# Minibinder variants against a WG repeat-containing protein

The target is a WG repeat-containing protein from the Telluria group.

Target sequence: MKAFLLLAALAALPPATRAAAPCPAGGEDWSAACFTGQGEQRRVKPGYLDRLAWNAHGMATILVAQPRELLAVDRKGRVVVPDIRHTGDFDYPDAEGGIGRFQAADGRCGYFAAGRFAIVIPATYDACKAFRGGEAEACTGCTSQCTDADCHDTVLVGGSGVTLAPDGAVLLRQVLPR

Starting minibinder: MVSEEAKKKLEEEAKKIGPEDPEKLSKKLVEIFEEFGLPLTKQQKNNIRIIAHQYPYSKDPEKVVEKVIKEYEKQ

Backbone model:
């Protein structure tokens, strides 16, 4: 009886298992479960705010999976800049002049100032190129087509094109070739 | 600020890992910064992770490392 109880006691101490945190601290993808609401009305659940890397302006970025999205939130966890472009050479975090591209829930695109994560040019365009040389090309009623196999460069096709200054002023308007 | 030795190690490990596992790449790049005594804030770790997710598109490990170093040294 004593030896059997000792063996049973040893067998009853398996390695502890821990449930994975639903909203991990840095270095891993966040999930939709970390937010309340939908689309532009999403808010980080209050209990996860202290896990974020807050910058000097009280803003933080989050990389979400399934579907992948980079977004910026304020101190109250409100999504301020959705779907930040982050895969290209001229995209956040290395965007020219700190002006990156983003996509709203309706699929239209605009531009934001990094750091403050303030929308500078509202998401009213159907296609947006990155700022280069102090100007950006955008268009409505148009599409963006890759000009090389890796899509490192694009051309805007169709519709009404604009050339934008960093503050959103329209420098040029033109009809784009189909 | 980032030594040539650290830069070569970052490039070597990025080449070894390849573009198909950005999360593994991100963790390895952070480990190398810590190994070389280069402190990282939460925001800098976050930026390294974002840049690691560019590697599948650029397929250029030296460019990825260049961006990581450039972003780190902006401080």
């Amino acid at each position: 009886m004593k030896a059997f109880l000792l063996l049973a006691a040893l067998a009853a101490l398996p390695p502890a298992t821990r449930a994975a945190a639903p909203c991990p601290a840095g270095g891993e993808d966040w999930s939709a479960a970390c937010f309340t609401g939908q689309g532009e009305q999403r808010r980080v659940k209050p209990g996860y705010l202290d896990r974020l890397a807050w910058n000097a302006h009280g803003m933080a970025t989050i990389l979400v999976a399934q579907p992948r999205e980079l977004l910026a939130v304020d101190r109250k966890g409100r999504v301020v800049v959705p779907d930040i472009r982050h895969t290209g050479d001229f995209d956040y975090p290395d965007a020219e002049g700190g002006i990156g591209r983003f996509q709203a829930a309706d699929g239209r695109c605009g531009y934001f100032a990094a750091g403050r994560f303030a929308i500078v040019i509202p998401a009213t365009y159907d296609a947006c190129k990155a700022f280069r040389g102090g100007e950006a090309e955008a268009c409505t009623g148009c599409t963006s087509q890759c000009t090389d196999a890796d899509c490192h460069d694009t051309v805007l096709v169709g519709g009404s094109g604009v050339t934008l200054a960093p503050d959103g002023a329209v420098l040029l308007r033109q009809v784009l070739p189909r | 600020m980032v030594s040539e030795e650290a830069k070569k190690k970052l490039e070597e490990e990025a080449k070894k890992i390849g573009p198909e596992d950005p999360e593994k790449l991100s963790k390895k790049l952070v480990e190398i910064f810590e190994e070389f005594g280069l402190p990282l804030t939460k925001q800098q770790k976050n930026n390294i992770r974002i840049i690691a997710h560019q590697y599948p598109y650029s397929k250029d490990p030296e460019k990825v490392v260049e961006k990581v170093i450039k972003e780190y040294e902006k401080q």

All structures and changes in binding here are computational predictions, not measurements.

## Helix 3 and the flanking charges

With Lys27Arg and Lys63Ala in the binder, predicted affinity falls sharply. No reliable pose emerges. Lys27, in helix 2, has no stable contact to lose, so the likelier cost is in helix 4, where alanine cannot keep Lys63's salt bridge to target Asp89.

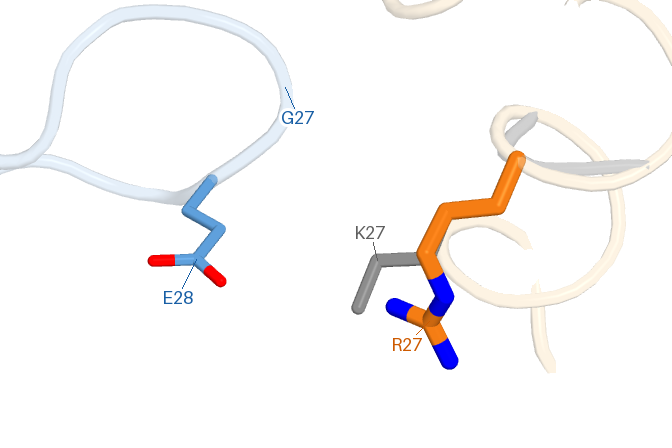
Lys27Arg overlaid on the parent pose near Gly27 and Glu28, with the old side chain gray, the new orange and target residues blue. Throughout, dashed lines are the polar contacts of just the one model drawn; the text follows the consensus of the predictions, so the two can differ.

The variant with His53Phe, Lys67Glu and Glu71Gln ranks far lower. Its placement is uncertain. Phenylalanine cannot reproduce the hydrogen bond from His53, in helix 3, to target Arg68. In helix 4, Glu67 puts an acid where lysine pairs with target Asp89, and Gln71 alters a residue resting on target Pro93.

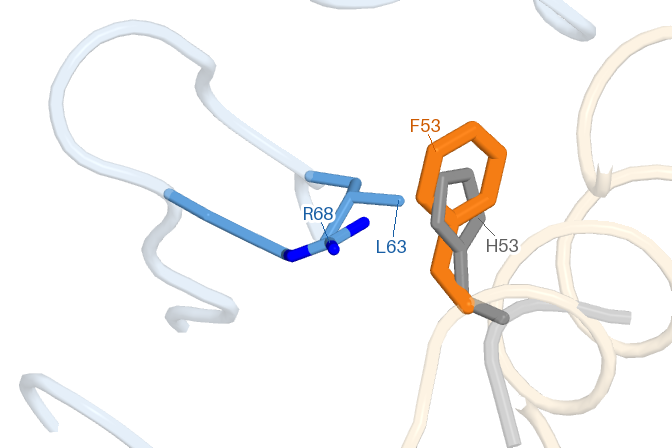
His53Phe overlaid on the parent pose beside target Leu63 and Arg68.

Asn46Asp with Lys63Tyr is strongly disfavored by the calculation. No dependable pose results. Asn46, in helix 3, hydrogen-bonds to Thr61 on a target strand; aspartate lacks its donor group, while tyrosine lacks the charge for Asp89. Either could matter.

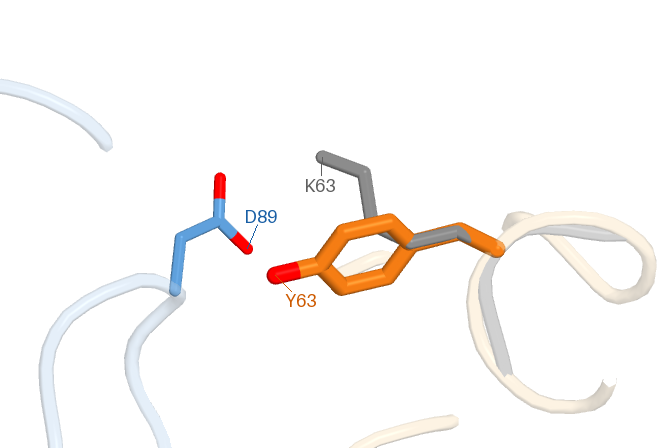
Lys63Tyr overlaid on the parent pose beside target Asp89.

Predicted affinity is much lower with Lys42Ser and Ser58Pro. The binding mode is unresolved. Serine may be too short to lie against target Ala53 as Lys42 does, and proline may distort the end of helix 3, where Ser58 grazes target His152.

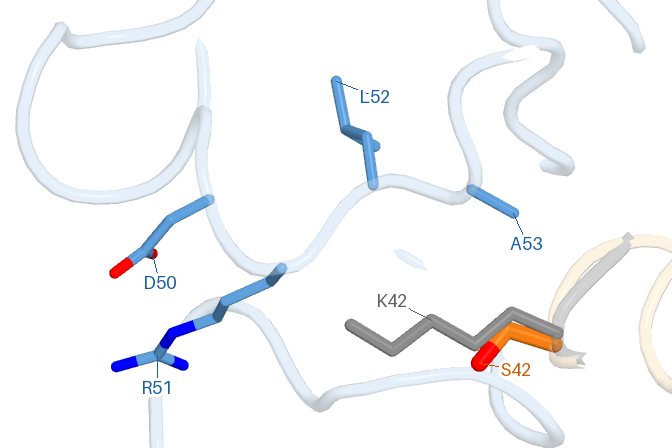
Lys42Ser overlaid on the parent pose near target Asp50, Arg51, Leu52 and Ala53.

Asn46Ser and Lys67Glu together rank far lower. The model cannot place this variant reliably. Serine may fall short of target Thr61, and the reversed charge at 67 probably repels target Asp89.

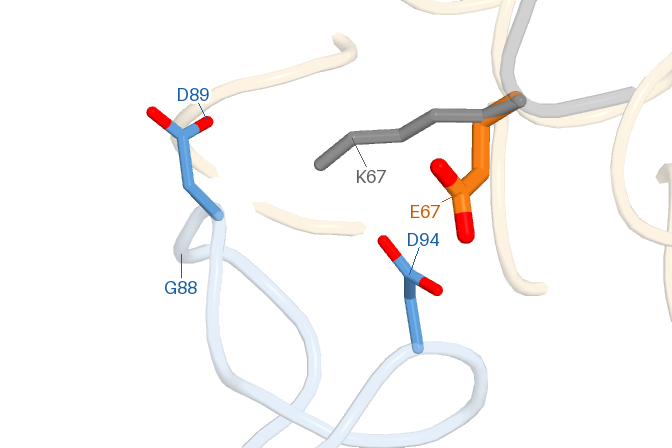
Lys67Glu overlaid on the parent pose near target Gly88, Asp89 and Asp94.

Tyr57His, Lys59Gln and Lys67Ala bring a steep fall in predicted affinity. Again the pose is uncertain. Histidine shrinks the helix 3 ring lying on target Thr87, and alanine removes a salt bridge to Asp89. Lys59, in the loop after helix 3, has no persistent contact in the parent sequence.

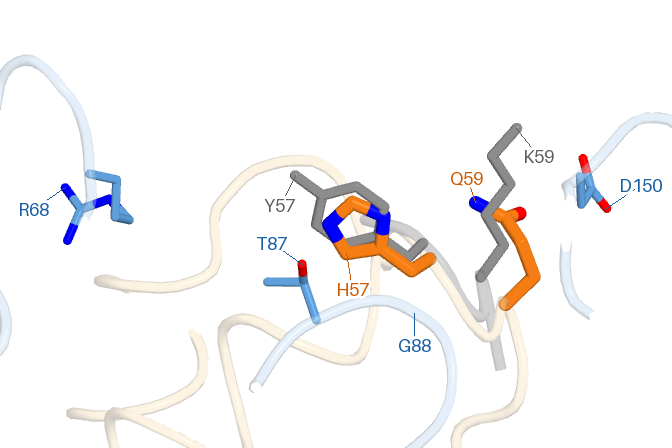
Tyr57His and Lys59Gln with target Arg68, Thr87, Gly88 and Asp150.

## The Thr61 strand and surrounding positions

With Asn46His, Val64Leu and Glu71Ala, predicted affinity rises. His46 keeps the hydrogen bond to target Thr61, adds bonding to its backbone and lies against it, suggesting that a polar ring suits this strand. Leu64, in helix 4, stays off the target, Ala71 gives up Pro93, and His53 loses target Arg68. Histidine is the plausible contributor, though it is not tested alone. All three replacements enter the parent sequence.

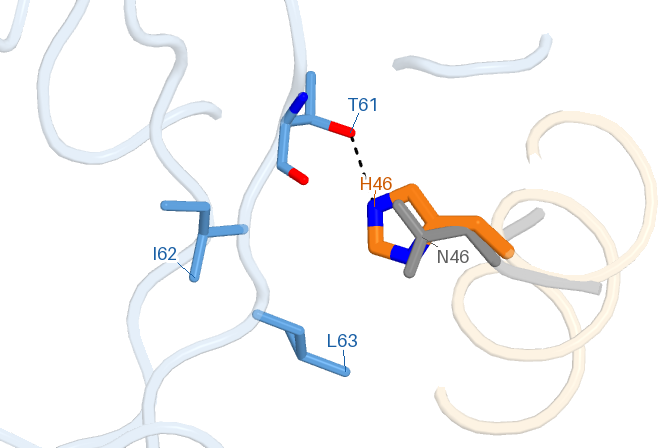
Asn46His beside target Thr61, Ile62 and Leu63.

Ser58Lys with Ile69Glu ranks about level with the parent sequence. The longer Lys58 reaches target Phe90, and Lys67 pairs with target Asp94, while position 69 in helix 4 stays out of contact. The new contacts bring no clear predicted gain, and neither replacement is kept.

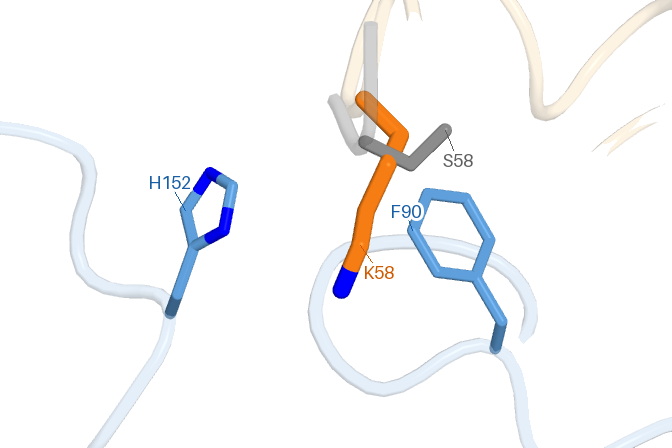
Ser58Lys near target Phe90 and His152.

The calculation heavily disfavors His46Val with Lys74Gln. It finds no trustworthy pose. Lys74, in the binder's tail, has no lasting contact, so suspicion falls on valine, whose side chain cannot hydrogen-bond to target Thr61.

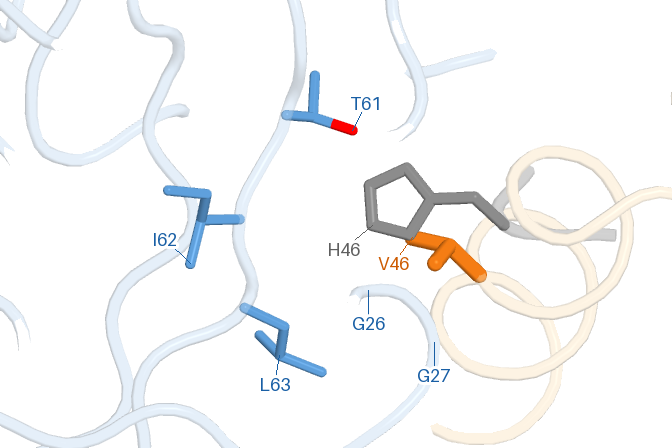
His46Val near target Thr61, Ile62 and Leu63.

The variant carrying Ala6Met and Glu73Lys ranks higher. Neither position, in helices 1 and 4 respectively, holds a target contact before or after, so direct contacts do not explain the result. Elsewhere, Lys42 gains a hydrogen bond to the backbone of target Asp50, and Lys67 a salt bridge to Asp94. Both replacements join the parent sequence.

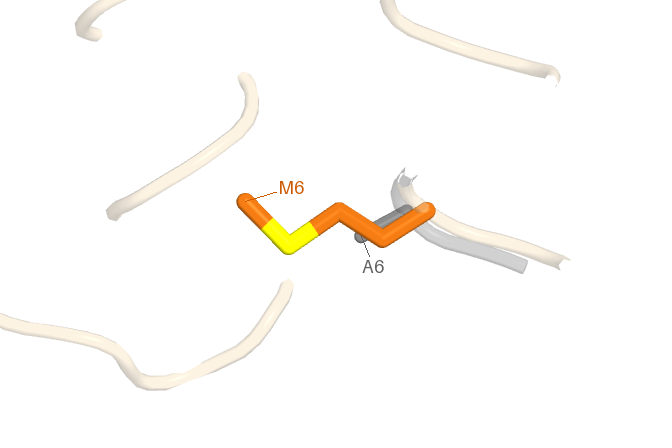
Ala6Met, with no target residue close enough to draw.

## Helix 3 and the target loops

Predicted affinity falls steeply with Lys42Val, Tyr57Ser and Ser58Phe. No convincing pose remains. In the parent sequence, Lys42 hydrogen-bonds to the backbone of target Asp50, Arg51 and Leu52, which valine's side chain cannot do. Positions 57 and 58 only brush the target, though swapping small and bulky residues there may also cost.

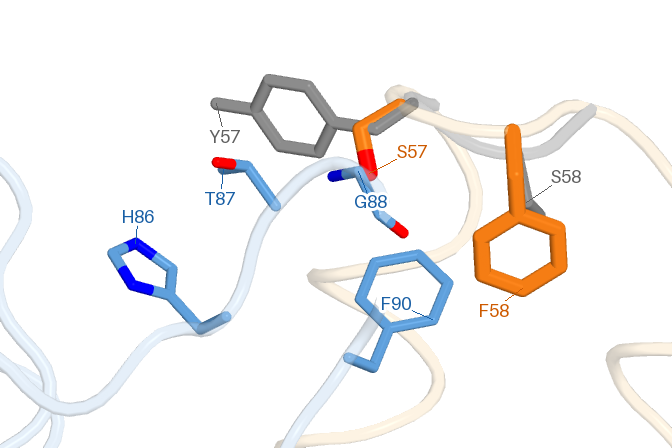
Tyr57Ser and Ser58Phe overlaid on the parent pose near target His86, Thr87, Gly88 and Phe90.

Lys42Asn, Arg49Asn and Lys74Thr rank much lower. Asn42 loses the backbone hydrogen bonds and only skims target Ala53, suggesting that polarity without lysine's reach and charge is insufficient. Asn49, in mid-helix 3, gives up arginine's salt bridge to target Asp29, and Thr74 loses faint contact with Pro93 and Ala95.

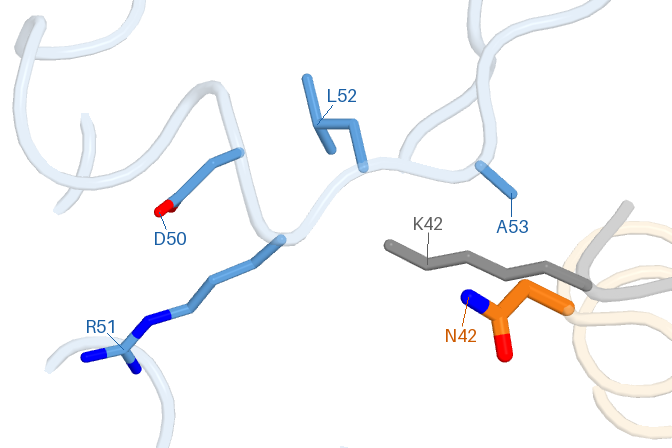
Lys42Asn beside target Asp50, Arg51, Leu52 and Ala53.

Combining Lys42Leu, His53Gly and Gln54Asn leaves predicted affinity far lower. The pose is unreliable. Leucine offers the target backbone no side-chain donor, glycine removes the ring on target Leu63 and may loosen helix 3, and asparagine shortens the side chain that reaches target Tyr92's backbone.

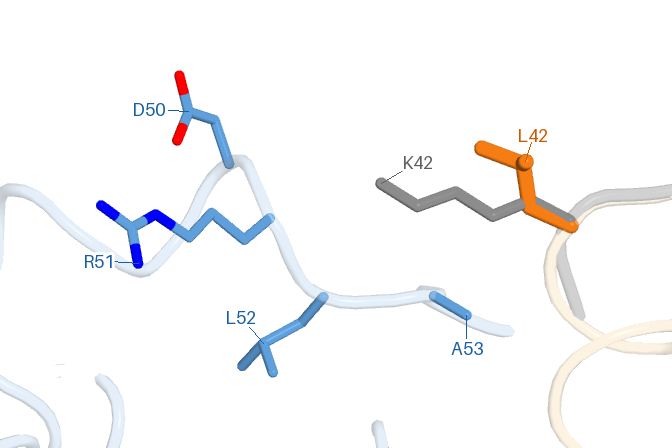
Lys42Leu overlaid on the parent pose near target Asp50, Arg51, Leu52 and Ala53.

His46Thr with Asn47Val is strongly disfavored by the calculation. Thr46 loses histidine's hydrogen bonds and hardly reaches target Thr61, while Val47 merely grazes Pro93, on which asparagine rests. Both new side chains are short and branch near the backbone, which probably suits neither these contacts nor the helix.

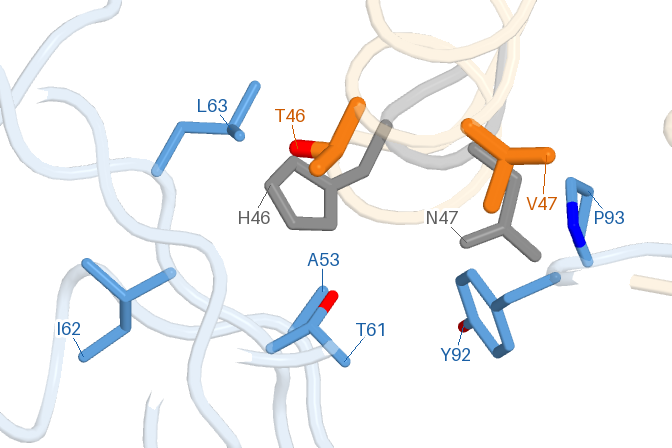
His46Thr and Asn47Val near target Ala53, Thr61, Tyr92 and Pro93.

With Arg49His and His53Arg, the variant ranks lower. The two effectively trade partners: His49 lies on target Leu63, and Arg53 takes over the salt bridge to Asp29. Arg53 also sits close to target Arg68, so repulsion may contribute, as may the loss of some of Lys42's backbone bonds.

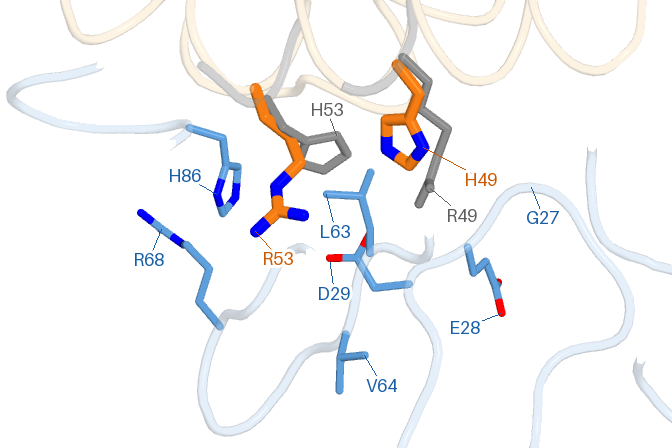
Arg49His and His53Arg among target Glu28, Asp29, Leu63 and Arg68.

Ile51Val and Tyr57Asp send predicted affinity down sharply. The shorter Val51, in helix 3, loses target Pro93. Asp57 gains hydrogen bonds to target Gly88 and His152, but these apparently cannot offset the lost nonpolar contact or the cost of an acid near the acidic Asp89 loop.

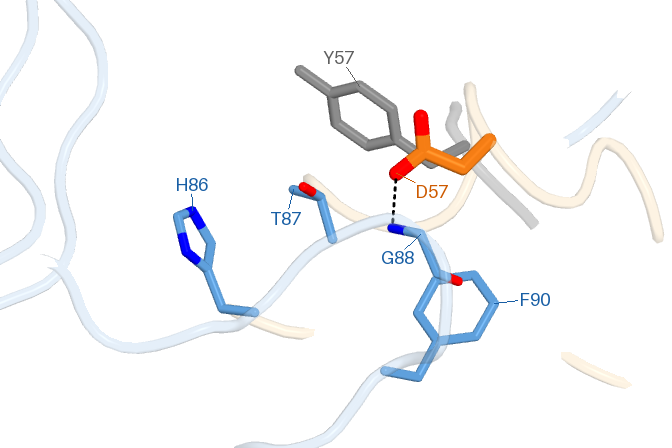
Tyr57Asp beside target His86, Thr87, Gly88 and Phe90.

For Arg49Asn with Ser58Ile, predicted affinity is higher. Asn49 still rests against target Glu28 but forgoes the Asp29 salt bridge, which thus appears dispensable; this points to Lys42Asn as a likelier cause of the earlier loss with Asn49. Ile58 sets a nonpolar side chain on target Phe90, perhaps a better match than lysine. Gln43 also gains contact with target Ala53, and His46 with Ile62. Both replacements are kept, and their contributions cannot be separated.

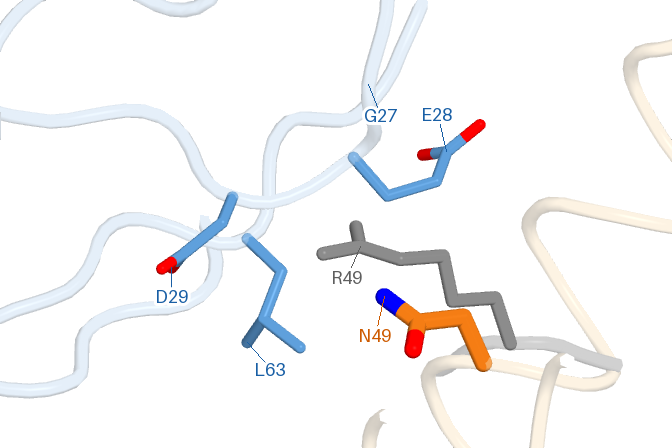
Arg49Asn near target Gly27, Glu28, Asp29 and Leu63.

## What the target wants

The best design carries Ala6Met, Asn46His, Arg49Asn, Ser58Ile, Val64Leu, Glu71Ala and Glu73Lys. It ranks far higher than the start, and its interface is predicted with confidence.

Final sequence: MVSEEMKKKLEEEAKKIGPEDPEKLSKKLVEIFEEFGLPLTKQQKHNINIIAHQYPYIKDPEKLVEKVIKAYKKQ

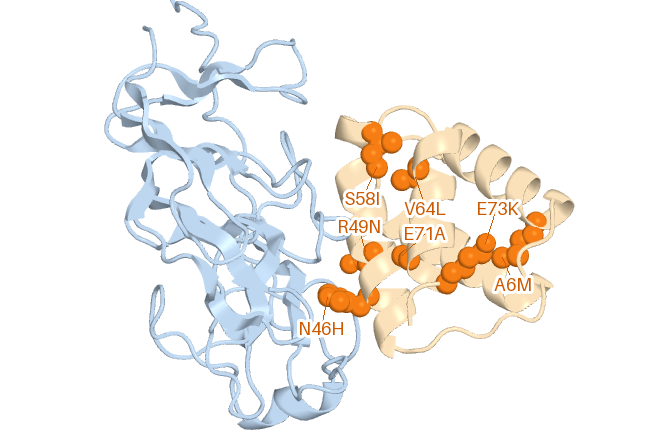
The final complex, with the target pale blue, the binder pale orange and side chains that differ from the start as orange spheres.

The predictions favor an interface carried by binder helix 3, although every replacement was tested alongside others. Position 42 suits a long, positive donor for the target backbone at Asp50, and position 46 a histidine that both bonds to and covers Thr61. Ile50 rests on target Leu70, His53 meets Leu63 and Arg68, and Gln54 reaches the backbone of His86 and Tyr92. Tyr57 and Ile58 supply aromatic and aliphatic surface for target Phe90. Position 49 can be neutral.

Around this core, the modelled complex pairs binder lysines with target acids: Lys59 with Asp150, and Lys67 and Lys70 with Asp94.

The calculations argue against short or nonpolar residues at 42, small ones at 46, arginine at 53 beside target Arg68, and trimming Ile51 or Tyr57. They also disfavor the variants that remove positive charge at 63 or 67, facing the target's acidic loop.